Darcynin 1 poses a problem of mixed chemistry. At this site, leucines, valines and aromatic rings from a helix and neighboring strands lie beside a serine, two acidic residues and an arginine. A binder has to cover the greasy surface while accommodating polar groups that are costly to strip of water.

Target sequence: MSSPPPPPPVEPAPALTVLLLYTVTPAWLSLSREERRQVEQATLRPLLSRWAPGVRARLYDAEAFTARCSDFAVLEASDLLQFSFFYEALRDTALFTVPYLVVNDLIVGLENGFRHYERQDGLE

Starting minibinder, 63 residues: MRRWSVEEFRAEVRRLAREVGLSDSTVELIVRFAEEMREAGQPAEAILEALRRALQAYARERQ

In silico complex, binder last:
């Protein structure tokens, strides 16, 4: 029942999950489907590519389920710094500067925020 | 052993981020996101530990 030695830094900083609740603006709604695709390819796609695999995003249409936002994004980041760098760059794109969206809420969480790694000695 | 006022927590997050030479705008984003996690109920010590690990990894890559 002996504990293994402390593992090397195999356990990096805990991953970060962000829920970004946002509402698309009239400027966005006036765009055609092709124009929306082009905006996405000029803004979000390059940023996700630049920060991959450290930041990933999945986008969801929420309009049918809530009045608090039209859409939300689930973003996964390797750590708080990766997300902060990504978000800073995101705010400089047309999505925020036109703007095509406004942020309603931003919920940030650490995966297993309590020190889960230290409980892997087999007692749980 | 929670001993962190809002102001003490914010100051510590800012101090840690500045030690590795991040820009003021990036530091303030990190502070904002740490505060969001605190408001959502994450323990201050967990947030600070996560931040320290991320900053250490960042600093190592730049050496």

All structures here are computed, and each verdict on binding is a prediction drawn from a modeled interface, with nothing measured.

At the start, the binder's helix 2 supplies most contacts. Its S25 and T26 hydrogen-bond to target E88, while its L29, I30, F33 and M37 cover a stretch from target Y87 to L110. Binder L22, in a loop, and L55 and Y58, in helix 3, gather around target L81 and F85. Each step makes one or more swaps in the parent, the best binder so far.

What does I47M do in helix 3?

Prediction: Predicted binding is greatly reduced. Binder I47 only grazes target L110, yet with methionine the binder cannot be placed reliably. So slight a contact does not explain the loss.

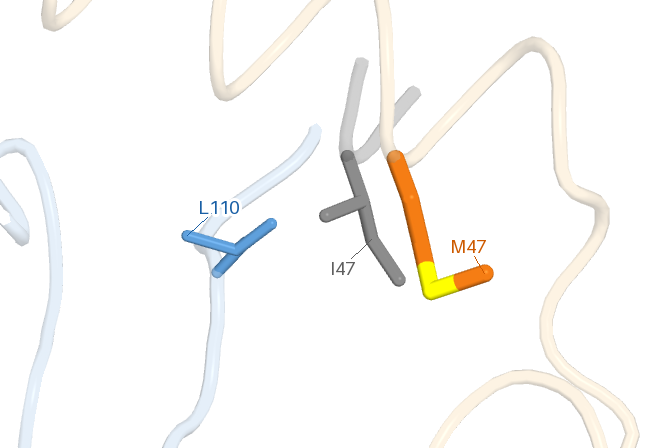
I47M beside target L110, with the old side chain gray, the new one orange and the target blue. Here and below, any dashes link polar atoms that lie close in one sampled model; the text counts only contacts that most of the models share.

How does S25A+R53K+L55E fare?

Prediction: The swaps sharply reduce predicted binding. The binder shifts, A25 cannot keep serine's hydrogen bond to target E88, and K53 loses arginine's contact with target A13. Binder E55 hardly reaches target L81, where leucine had packed. A charge probably suits that greasy spot poorly, though no swap is tested alone.

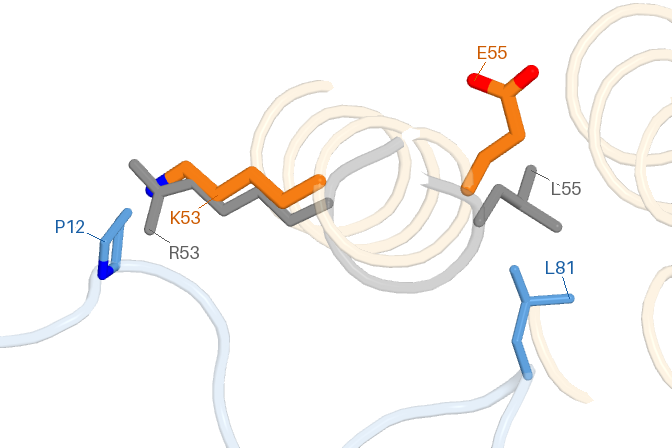
R53K and L55E near target P12 and L81, with the old binder laid onto the new pose.

What follows from R32M in helix 2?

Prediction: Predicted binding is improved, and R32M is carried forward. Arginine had no lasting target contact, whereas methionine brushes target L106, which binder F33 now leaves. An uncharged side chain may be a better neighbor for this hydrophobic strand, although the new contact is slight.

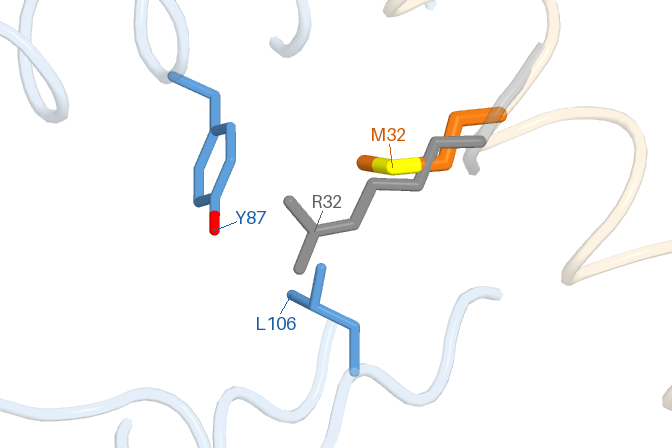
R32M with target Y87 and L106.

What happens with L29V+Y58M+R60Q?

Prediction: Modeled binding is greatly reduced, and no dependable complex emerges. Binder L29 had rested on target Y87 and E88, and binder Y58 on target L81 and F85, while binder R60 had no stable partner. Shortening one contact residue and removing another's ring may weaken both patches.

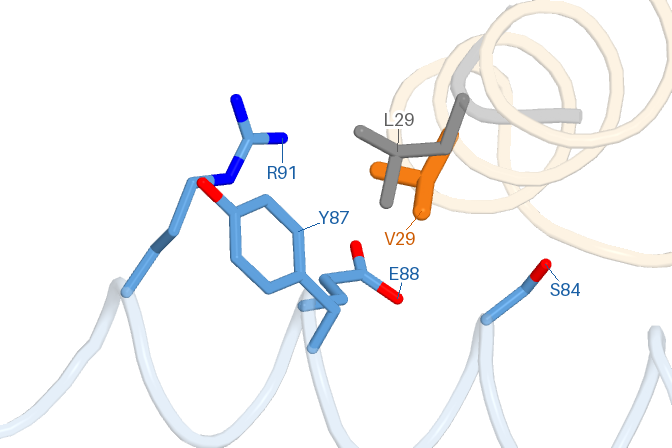
L29V with target S84, Y87, E88 and R91.

How does the parent respond to R2E+M37I+A50I?

Prediction: Its predicted binding is much reduced, and its placement becomes uncertain. Binder M37 had spanned target L16, L80 and V108 through L110, and binder A50 had met target P14 and L110. Binder R2 had no steady contact. Branched isoleucine may fit poorly at either contact position.

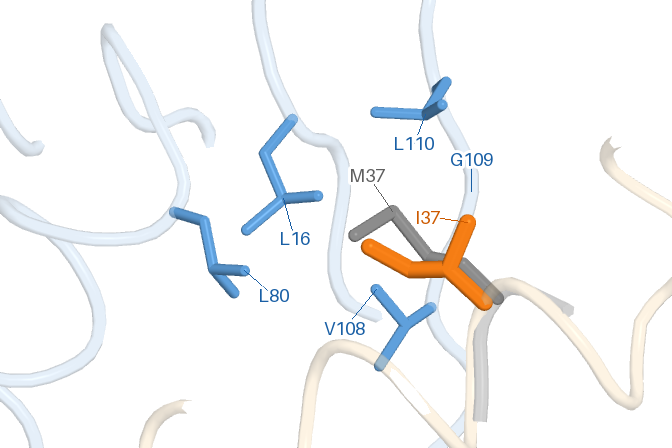
M37I among target L16, L80, V108 and L110.

What does L29N do alone?

Prediction: It greatly reduces predicted binding. Leucine lay against target Y87 and E88, but asparagine only skims them and target S84. Binder F33 regains target L106. The likely cost is giving up hydrophobic packing without gaining a hydrogen bond.

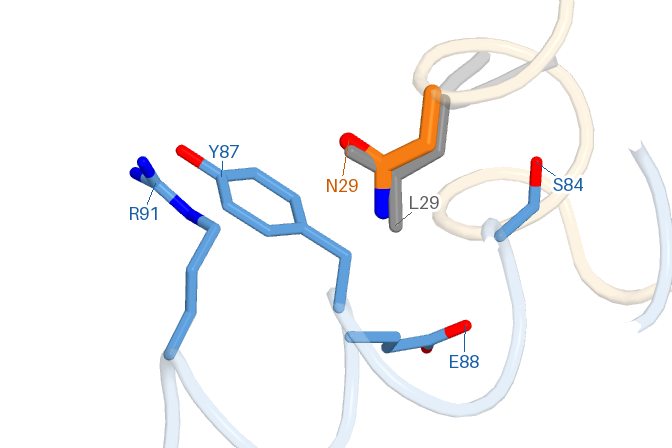
L29N facing target S84, Y87, E88 and R91.

What about L29F at the same position?

Prediction: Predicted binding is reduced. The ring keeps contact with target Y87 and E88 and adds target R91, while binder F33 again reaches target L106. These added contacts leave the loss unexplained; touching more need not mean fitting better.

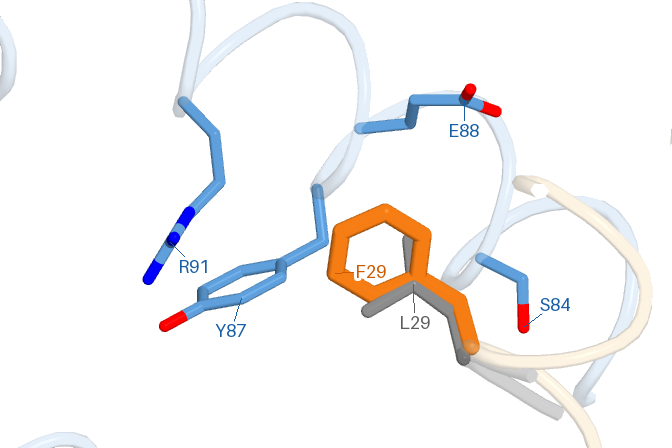
L29F facing target S84, Y87, E88 and R91.

Where does L29Q+Q42L+I47V lead?

Prediction: Computed binding is sharply reduced. Binder L42 settles on target L110, but binder Q29 only skims target S84, Y87 and E88, and binder V47 grazes target L80. As the binder shifts, its T26 loses the hydrogen bond to target E88 and its F33 leaves target Y87, which may outweigh the loop's gain.

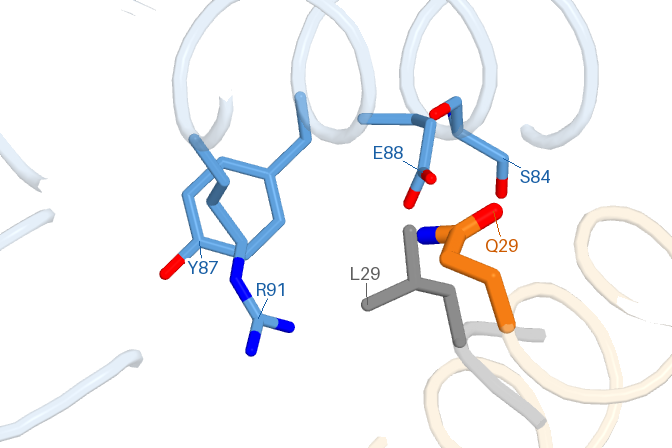
L29Q with target S84, Y87, E88 and R91.

What is the effect of E36M in helix 2?

Prediction: Predicted binding is greatly reduced. Glutamate lightly touched target L106 and V108, and the variant has no trustworthy placement. Methionine would seem to suit those hydrophobic neighbors, so the contacts offer no explanation.

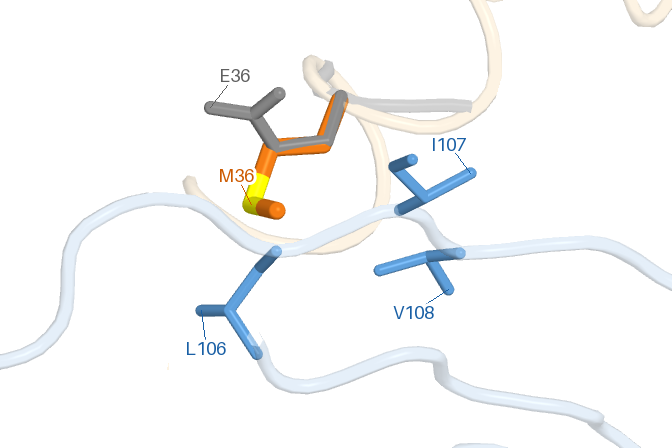
E36M near target L106, I107 and V108, with the variant laid onto the earlier design's pose.

How does R3Y+I30V+F33N turn out?

Prediction: Modeled binding is much reduced, with no reliable arrangement of the pair. Binder F33 had covered target L80, F83, S84 and Y87, and binder I30 had met target L80 and L81. Binder R3 only brushed the target's tail. Removing hydrophobic bulk from the center is a plausible cause.

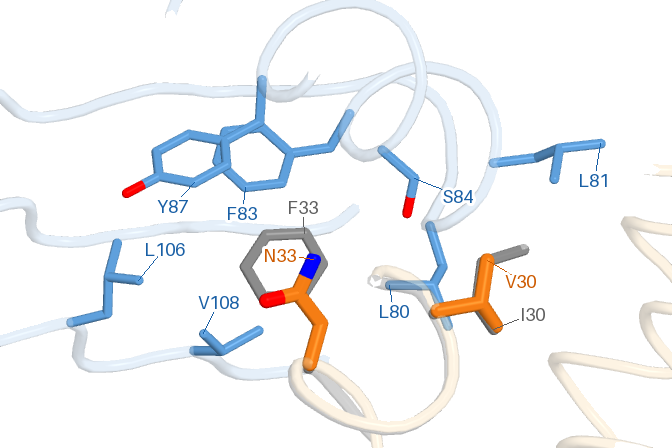
F33N and I30V near target L80, L81, F83 and Y87, with the variant laid onto the earlier design's pose.

What comes of L29N+E36M+A54S?

Prediction: Predicted binding is improved, and all three swaps join R32M in the parent. The binder shifts, and its M36 lies along target L106, I107 and V108. Where alanine simply touched target D79, binder S54 hydrogen-bonds to it and also meets target L81. Binder N29 makes only light contact. Binder F33 trades target L80 and S84 for V18 and L106, and binder M37 leaves target V108.

L29N and E36M each greatly reduced predicted binding in the same parent, so the effects do not simply add. The serine hydroxyl may favor a position that lets methionine reach the strand, but A54S is never tested alone.

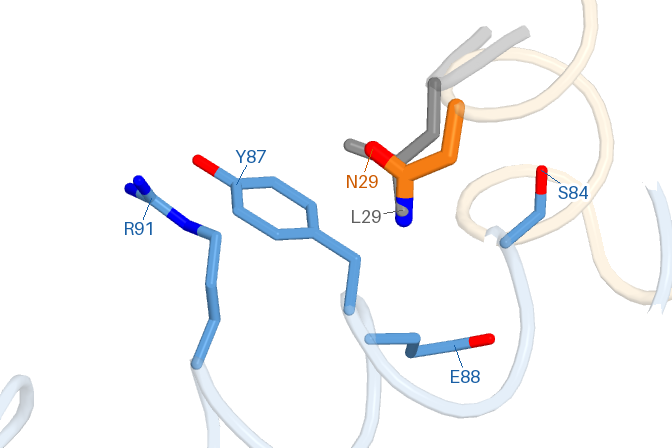
L29N beside target S84, Y87, E88 and R91.

What does S25G do to this parent?

Prediction: Predicted binding is essentially unchanged, and the parent stays. Glycine gives up the hydrogen bond to target E88, but binder S23 and the backbone of binder T26 form new ones to it, apparently compensating.

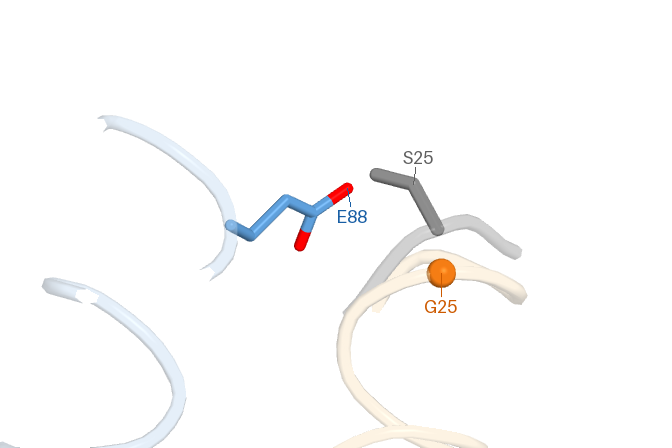
S25G beside target E88.

How does F33L+A34L+R53F compare?

Prediction: It leaves predicted binding greatly reduced. Binder F33 had touched target V18, F83, Y87 and L106, of which leucine keeps only F83. Binder L34 gains packing against target L80, and binder F53 against target P12 through P14, but the shifted binder's M36 loses target I107 and V108. The gains seem unable to replace the central packing.

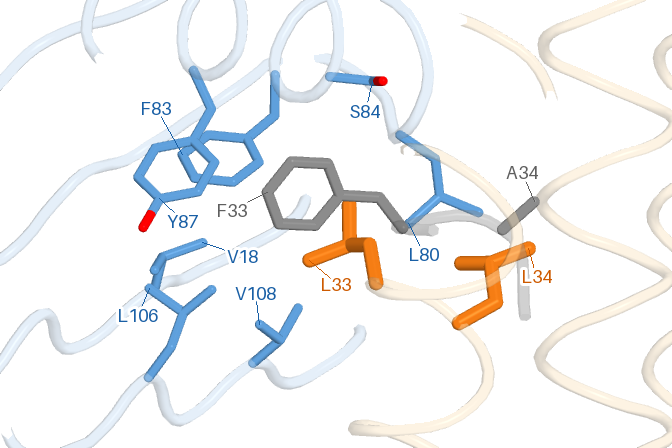
F33L and A34L with target V18, L80, F83, Y87 and L106.

What results from M32K+Q42M+S54D?

Prediction: Expected binding is sharply reduced. Binder D54 puts a negative charge beside target D79, replacing a hydrogen bond with probable repulsion. Binder M42 keeps target L110 but loses P14, binder K32 only brushes target L106, and binder F33 leaves target V18. The paired acids are a likely, though not isolated, cause.

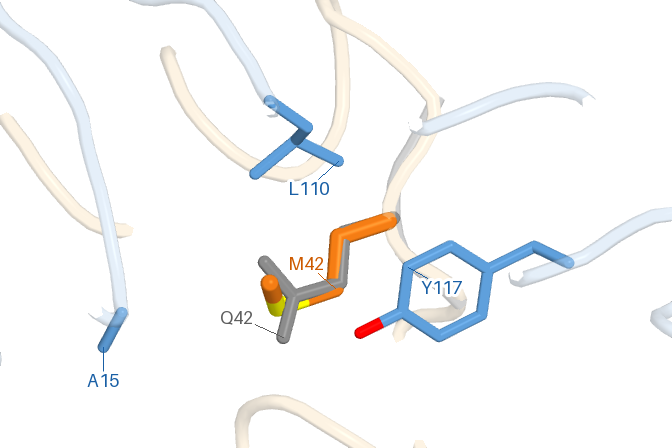
Q42M near target A15, L110 and Y117, with the old binder laid onto the new pose.

What happens with S25Y+M37L+L55V?

Prediction: Predicted binding is reduced. Binder Y25 leans on target E88 and hydrogen-bonds to target R91 instead. Binder L37 keeps target L16 and exchanges L80 for V108 and L110, while binder V55 scarcely reaches target L81. Thinner coverage of target L80 and L81 may be the cost.

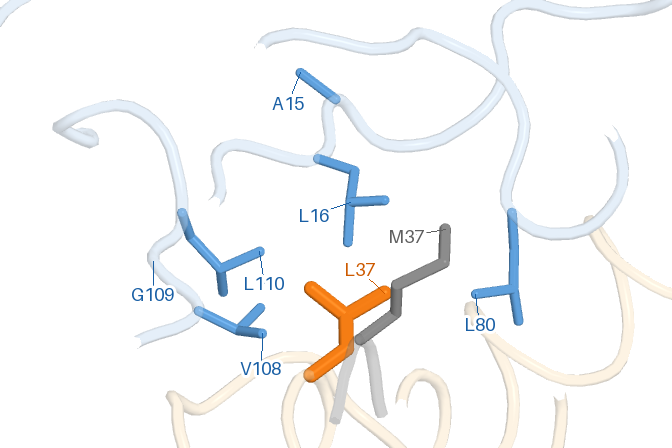
M37L with target L16, L80, V108 and L110.

How does S25G+T26V+A34G fare?

Prediction: These swaps improve predicted binding and are all carried forward. Binder positions 25 and 26 give up their hydrogen bonds to target E88, but valine packs against target S84, F85 and E88. Binder N29 now hydrogen-bonds to target E88 and the backbone of target S84, giving its amide partners. Binder G34, like alanine, only grazes target L80.

Smaller side chains and a greasier position 26 may let helix 2 seat better. Since S25G alone made little difference, the gain probably needs at least one of the other swaps.

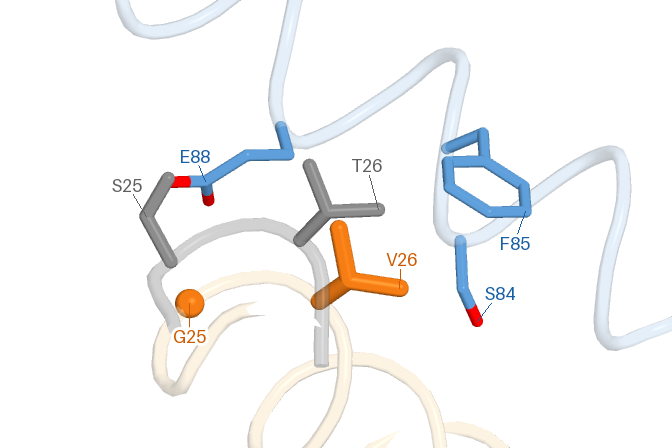
T26V and S25G with target S84, F85 and E88.

What does L22F+M32K+F33L bring?

Prediction: Modeled binding is greatly reduced. Binder F22 adds target L81, but binder K32 sits near the like charge of target R91, and binder L33 abandons target V18, Y87 and L106 for L80 and S84. The binder shifts, and its V26 loses its packing. Repulsion and the missing ring may both contribute.

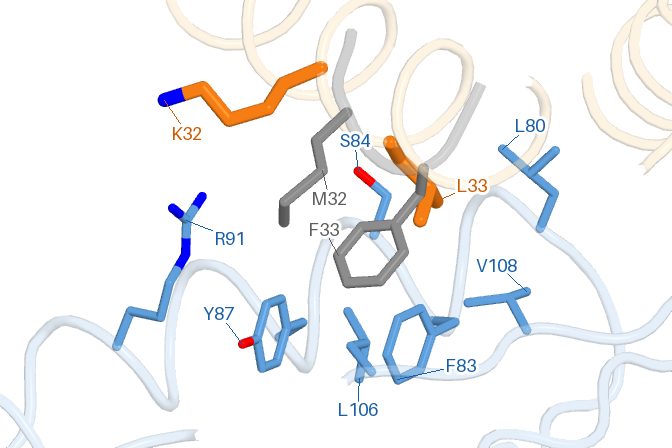
F33L and M32K with target L80, F83, Y87, R91 and L106.

What follows from F33W+S54N+A57M?

Prediction: Predicted binding is much reduced, and the binder finds no convincing position. Tryptophan may be too large for phenylalanine's place among target V18, F83, Y87 and L106, and asparagine may not reproduce serine's bond to target D79. Binder A57 had no persistent contact to lose.

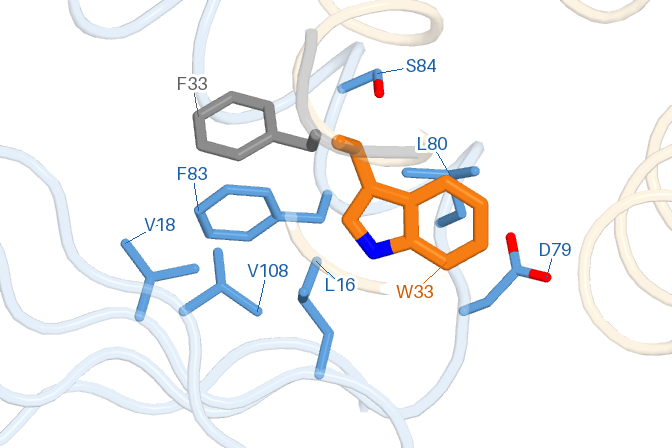
F33W near target L16, V18, L80 and F83, with the variant laid onto the earlier design's pose.

How does the parent respond to G25Q+G41M+L55V?

Prediction: Its predicted binding is greatly reduced. Binder Q25 rests on target E88, but binder M41 finds no steady partner and binder V55 hardly meets target L81. Although binder L22 and F33 gain contacts as the complex shifts, binder V26 and N29 lose their hold on target S84, including the backbone hydrogen bond. Those losses may dominate.

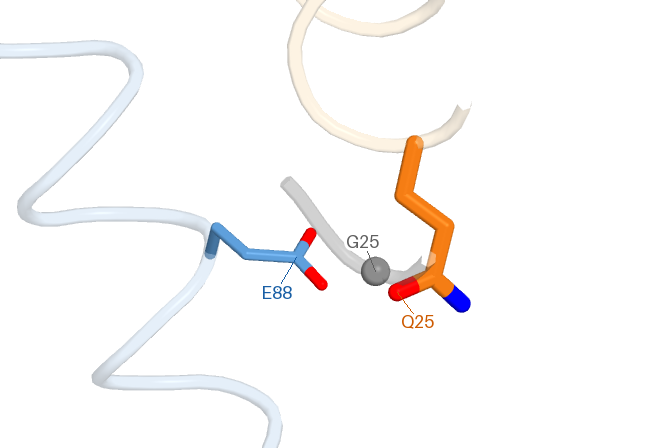
G25Q beside target E88.

The best design is therefore the parent produced by S25G+T26V+A34G. It carries S25G+T26V+L29N+R32M+A34G+E36M+A54S, its interface is modeled with confidence, and its predicted binding is greatly improved over the start.

Final sequence: MRRWSVEEFRAEVRRLAREVGLSDGVVENIVMFGEMMREAGQPAEAILEALRRSLQAYARERQ

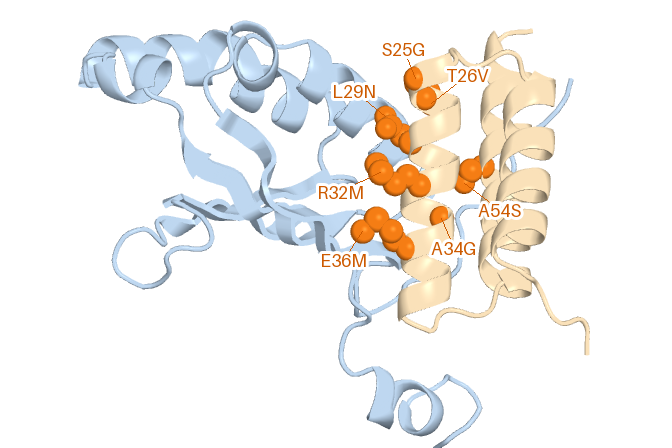
The final complex, with the target pale blue, the binder pale orange and side chains that differ from the start as orange spheres.

The predictions favor a hydrophobic face on binder helix 2, centered on phenylalanine at 33 against target V18, F83, Y87 and L106. Around it, binder I30 and M37 cover target L80, binder M36 follows target L106 through V108, and binder A40 meets target V108. Binder L22, V26, L55 and Y58 supply aliphatic or aromatic cover for the patch at target L81 and F85.

They also favor short polar side chains that have partners: binder S54 with target D79, and binder N29 with target S84 and E88. Binder N29 and M36 are favored only in combination, arriving together with S54. The best design also has an uncharged methionine at 32 and glycines at 25 and 34.

The predictions argue against an acid beside target D79, lysine at binder 32, a shorter or charged residue at binder 55, and replacing binder F33, although each of these warnings comes from swaps made in groups. They also disfavor extra contacts at the rim that come at the expense of the central packing.